Interviewer: What is the target?

Designer: It is a CheW-like domain-containing protein from Geoalkalibacter subterraneus, or possibly one domain of it.

Interviewer: The target sequence is: MQASSQQILIFGLGEEWYGLEIDEVQEVVAAPRLHPVPRAPCCLSHAINFHGRVVVVLDLPAWLGFERGKRDPRVIVLSAPSAGLALAVDRVGRIVPLEDDAVMPCESEEDARAFIRGVFDHQGRMINLLDTDRLLASLRQDANLRGGTPAHECSDS

The starting design, a 67-residue minibinder, is: NEAEEFKKFFKEVLKNEDFRDEARSLLRRNGSSEAIEEAVKSVNVDKLSEEELQELFRLLLKLILYQ

Where is the site?

Designer: It spans the target's loop from R33 to L44, strands bearing A47 to N49 and R53 to V56, a loop around G84, and a helix carrying L139 and R140. The binder meets it mainly with helices 1 and 4. All structures and binding effects here are computed, not measured in a laboratory.

Interviewer: What does the first trial, E12R, do?

Designer: It is predicted to impair binding. Glutamate and arginine alike only graze the target's N49 from helix 1. The binder's F57 loses contact with the target's V56, but the contacts don't show why. The starting design remains the parent sequence, the one each trial builds on and is compared with.

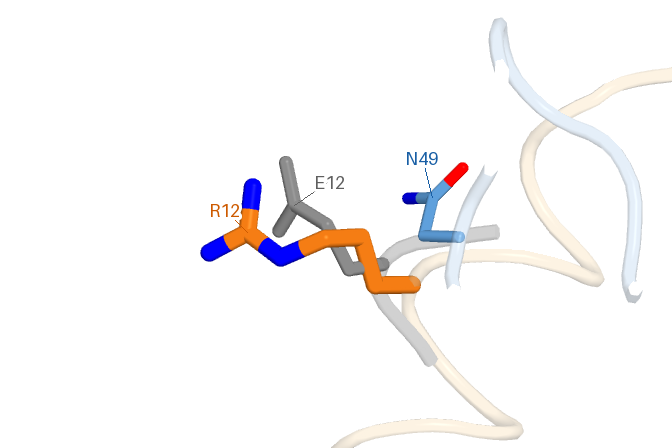
E12R beside the target's N49, with the old side chain gray, the new one orange and target residues blue. Here and below, any dashes link polar atoms that lie close in one sampled model; the description keeps to bonds found in a majority of the models.

Interviewer: And R58M?

Designer: This substitution is predicted to improve binding. The arginine in helix 4 has no lasting contact, whereas methionine rests against the target's P41. A flexible, nonpolar chain probably suits the proline ring better than a charged one. M58 joins the parent sequence.

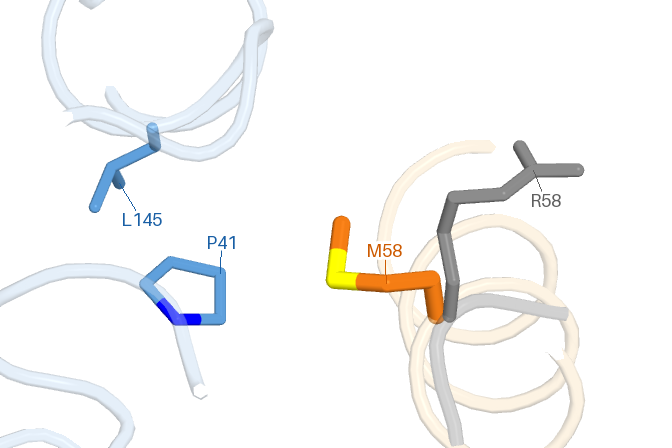
R58M with the target's P41 and L145.

Interviewer: What about E22T+L65E?

Designer: The pair is predicted to impair binding severely. In helix 2, threonine gives up the salt bridge to the target's R53. In helix 4, glutamate keeps the backbone hydrogen bond to the target's R140 but loses leucine's nonpolar contact with L139. The binder's N16 also loses its hydrogen bond to the target's G52. Either substitution could be responsible.

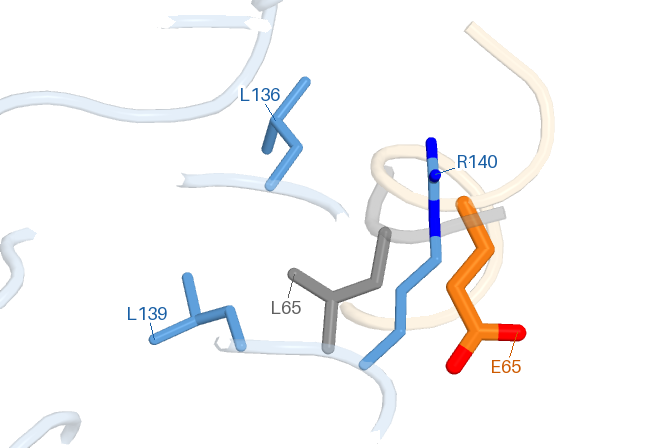
L65E with the target's L136, L139 and R140.

Interviewer: How does E2D fare?

Designer: Predicted binding stays about level. Both acids lie against the target's P36 from the start of helix 1, so the shorter chain seems sufficient, although the binder's L61 slips off the target's V56. The parent sequence keeps E2.

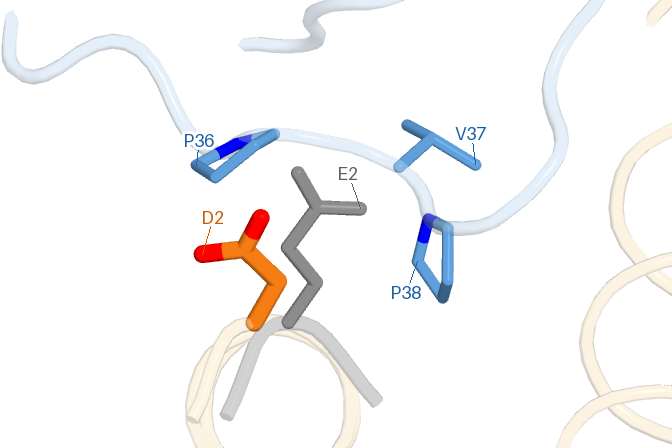
E2D with the target's P36, V37 and P38.

Interviewer: And Q54S, in helix 4?

Designer: Little change is predicted. Serine still touches the target's R39 but lacks glutamine's hydrogen bond to its backbone, which suggests that bond adds little. Q54 stays.

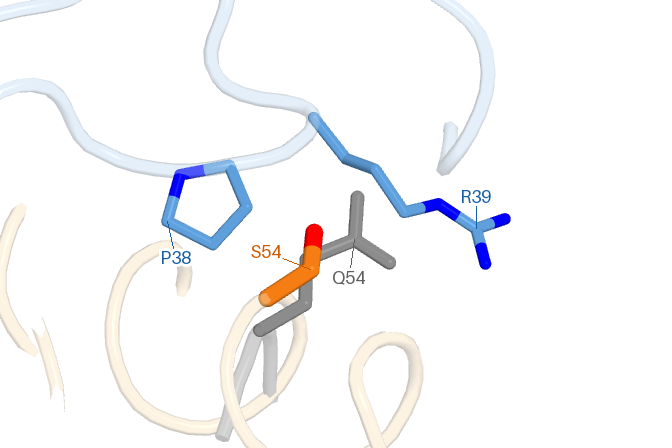
Q54S with the target's P38 and R39.

Interviewer: What happens with L65D?

Designer: It is predicted to impair binding. Aspartate gains a salt bridge with the target's R140 but loses the backbone hydrogen bond and the contact with L139. Nearby, the binder's I64 gains the target's L136, while L61 and Y66 lose the target's L44 and R140. Both acids tried here forfeit L139, so a nonpolar side chain appears more valuable than a charge pair.

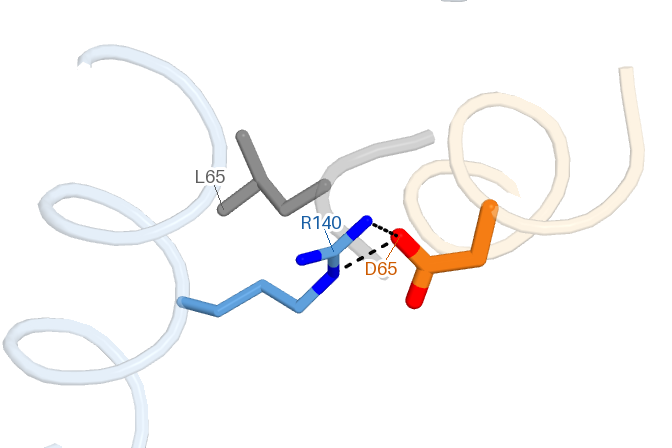
L65D with the target's R140, the old binder laid onto the new pose.

Interviewer: What comes of F10L?

Designer: Leucine is predicted to improve binding. Phenylalanine reaches the target's V54 from helix 1, while leucine makes no consistent contact, so the contacts don't explain the gain. L10 is carried forward alongside M58.

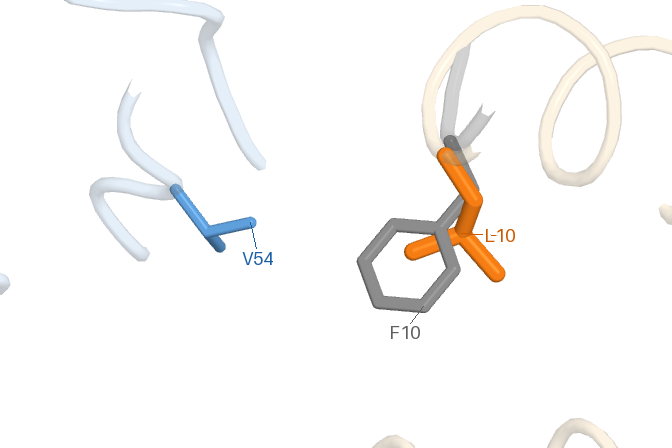
F10L with the target's V54.

Interviewer: And E5T?

Designer: The prediction hardly moves. Glutamate in helix 1 forms a salt bridge with the target's R33, whereas threonine only brushes H35 and P36. The bridge seems dispensable, perhaps because water competes for both charges. The parent sequence retains E5.

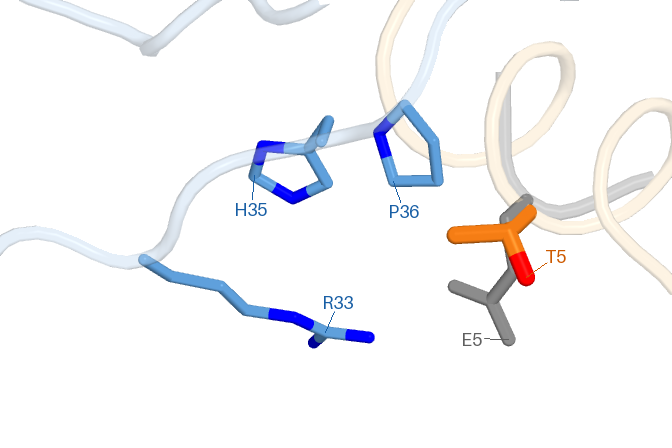
E5T with the target's R33, H35 and P36.

Interviewer: What does M58T do?

Designer: Threonine is predicted to impair binding. Methionine lies against the target's P41 and G148 in the parent sequence, and the shorter, polar threonine holds neither. Reach, nonpolar character or both may matter.

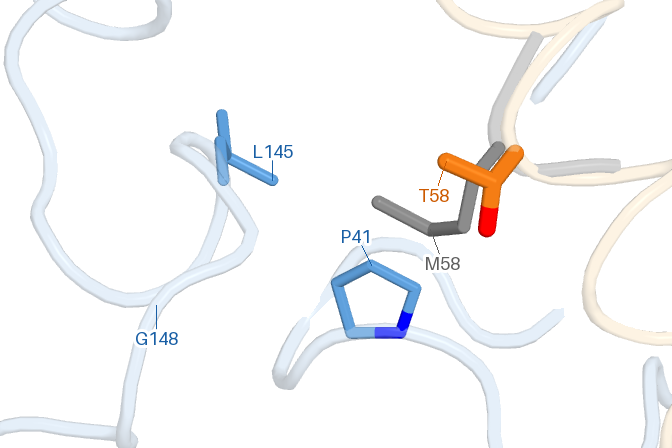
M58T with the target's P41, L145 and G148.

Interviewer: How about N16Q?

Designer: This is also predicted to impair binding. From the loop after helix 1, asparagine hydrogen-bonds to the backbone of the target's G52. Glutamine still touches G52 but loses the bond, probably because its extra carbon misplaces the amide.

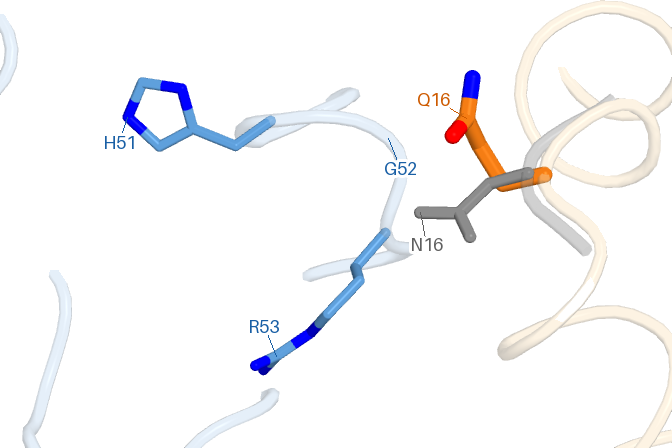
N16Q with the target's H51, G52 and R53.

Interviewer: And M58V?

Designer: Valine is predicted to impair binding sharply. It loses the target's P41 and G148, and the binder's F57 lets go of P41 too, although Q54 gains a hydrogen bond to the target's R39. Being nonpolar is apparently not enough. Valine and threonine are both short and branched near the backbone, which limits reach and suits a helix poorly.

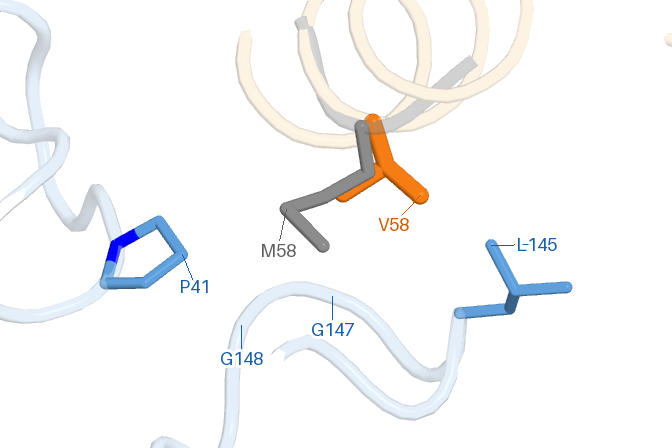
M58V with the target's P41, L145, G147 and G148.

Interviewer: What is the outcome of V13N?

Designer: It is predicted to impair binding greatly. Valine in helix 1 nestles against the target's N49, G52 and V54, and asparagine keeps only V54. The binder's E22 also loses its salt bridge with the target's R53. A polar amide likely fits badly where a compact nonpolar group covers these strands.

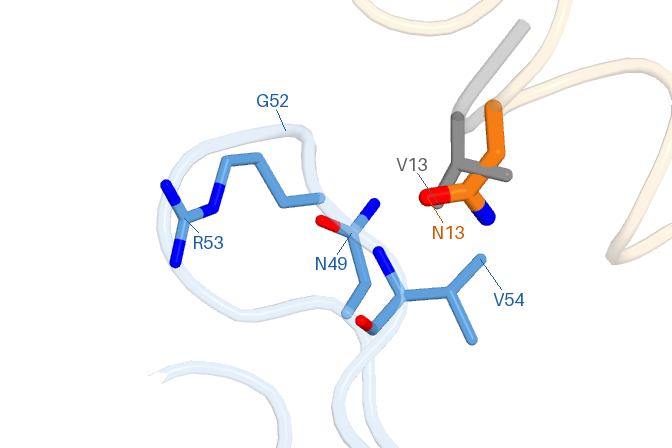
V13N with the target's N49, G52, R53 and V54.

Interviewer: And F57Q+I64M, both in helix 4?

Designer: Together they are predicted to impair binding heavily. Phenylalanine covers the target's V37, A40, P41 and V56, while glutamine keeps only V37 and adds a hydrogen bond to the P38 backbone. Methionine at 64 retains the target's V56 and G84 and adds V54. The binder's M58 also loses the target's P41. Removing the ring from a hydrophobic patch is the likelier cause, but neither substitution is tested alone.

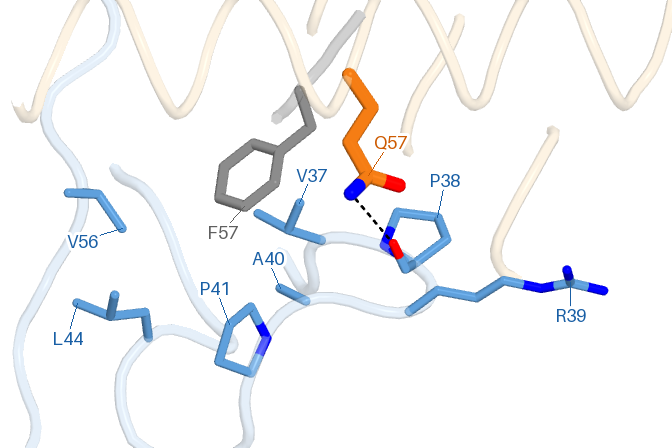
F57Q with the target's V37 to P41, L44 and V56.

Interviewer: What about E2D+L63H?

Designer: This pair is predicted to improve binding greatly, and both enter the parent sequence. Either acid at position 2 touches the target's P36 and P38, and neither leucine nor histidine at 63, in helix 4, has a stable target contact. The binder's L53 newly meets the target's P38, but that hardly explains so large a gain. The earlier neutral result for E2D hints at L63H.

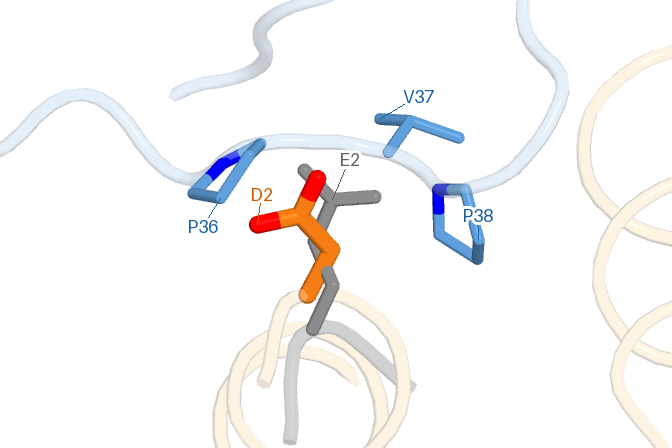
E2D with the target's P36, V37 and P38.

Interviewer: How does Y66N fare?

Designer: Predicted binding is essentially unchanged. Tyrosine leans on the target's R140 at the end of helix 4, and asparagine merely skims it, so the ring seems to contribute little. Y66 stays.

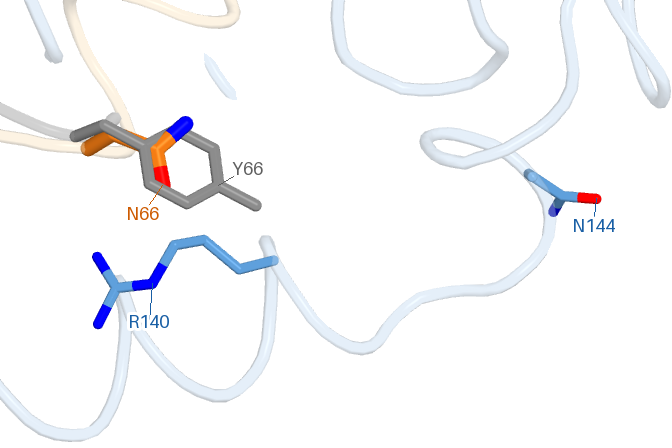
Y66N with the target's R140 and N144.

Interviewer: And D2E?

Designer: The reversal makes no clear difference to predicted binding. Glutamate keeps the target's P36 and loses P38. Since the earlier gain survives without aspartate, L63H appears to carry it, perhaps through the binder's own shape. The parent sequence keeps D2.

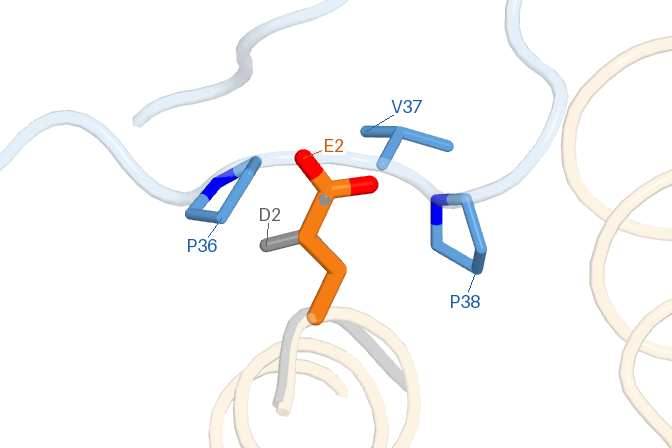
D2E with the target's P36, V37 and P38.

Interviewer: What does Q67E do?

Designer: It leaves predicted binding much as it is. The binder's terminal glutamine hydrogen-bonds to the backbone of the target's P81 and A83. Glutamate, which cannot donate such bonds from its side chain, only grazes P81. Bonds at a mobile chain end may be worth little. Q67 remains.

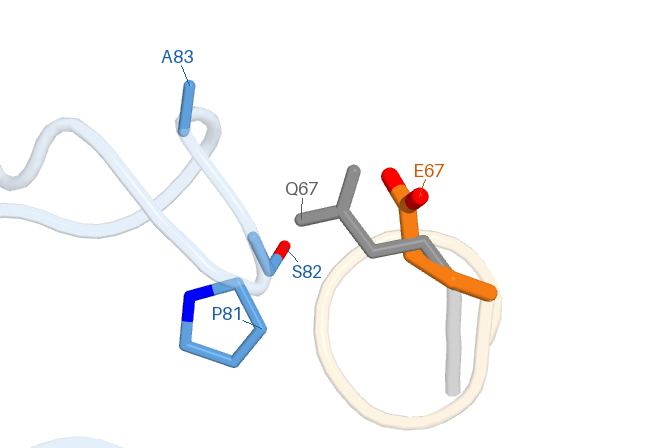
Q67E with the target's P81, S82 and A83.

Interviewer: And F9V+F19Y?

Designer: The pair is predicted to be about neutral and is not adopted. F9 in helix 1 spans the target's H35, A47, I48, N49 and V54, while valine keeps H35 and N49. Tyrosine in helix 2 preserves the contacts with the target's R53 and V54. New contacts, from the binder's E5 to the target's H35 backbone and from V13 to the target's R53, may offset the loss, as may the tyrosine itself.

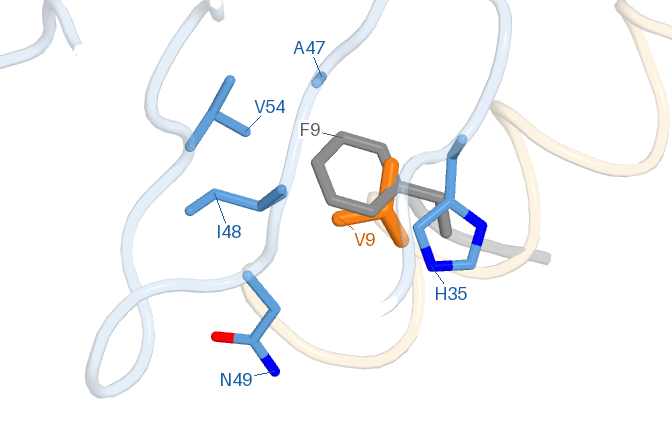
F9V with the target's H35, A47, I48, N49 and V54.

Interviewer: What about F9A?

Designer: Alanine is predicted to impair binding. It touches only the target's H35, and contacts gained elsewhere, such as the binder's L61 with the target's P41, don't make up for that. Position 9 may need enough bulk to reach the target's N49, though valine is only tested alongside F19Y.

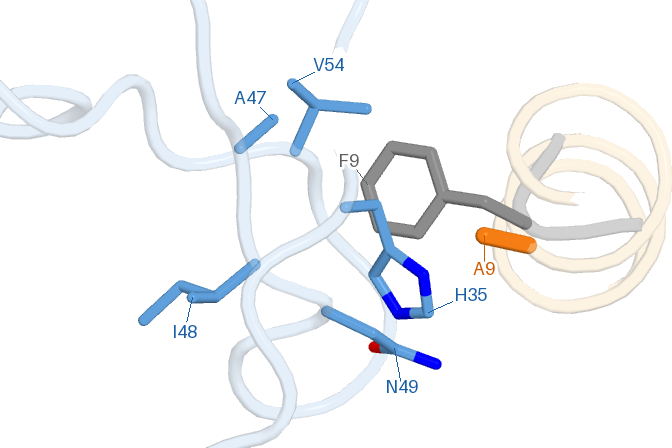
F9A with the target's H35, A47, I48, N49 and V54.

Interviewer: Which design is best overall?

Designer: The one carrying E2D+F10L+R58M+L63H, which is predicted to bind far better than the start, with a confidently modelled interface. Its sequence is: NDAEEFKKFLKEVLKNEDFRDEARSLLRRNGSSEAIEEAVKSVNVDKLSEEELQELFMLLLKHILYQ

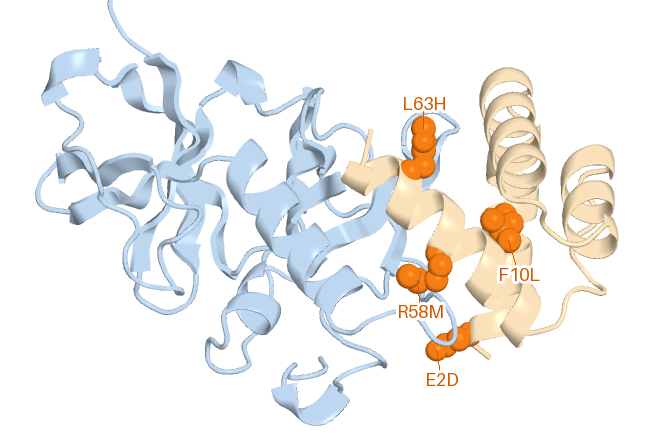
The final complex, with the target pale blue, the binder pale orange and side chains that differ from the start as orange spheres.

Interviewer: So what does this target want from a binder?

Designer: The predictions favor nonpolar side chains of the right reach. On helix 4, that means methionine at 58 against the target's P41, leucine at 65 against L139, and probably phenylalanine at 57 over V37, A40 and V56. On helix 1, it means compact V13 and something larger than alanine at 9, covering the target's strands around N49 and V54. Among polar contacts, they favor N16 bonding to the target's G52 backbone, and possibly E22 pairing with R53. They also favor L10 and H63, for reasons the contacts leave open.

Binder positions 2, 5, 54, 66 and 67 tolerate the substitutions tried. The predictions argue against short branched residues at 58, acids at 65, arginine at 12, asparagine at 13 and a longer amide at 16.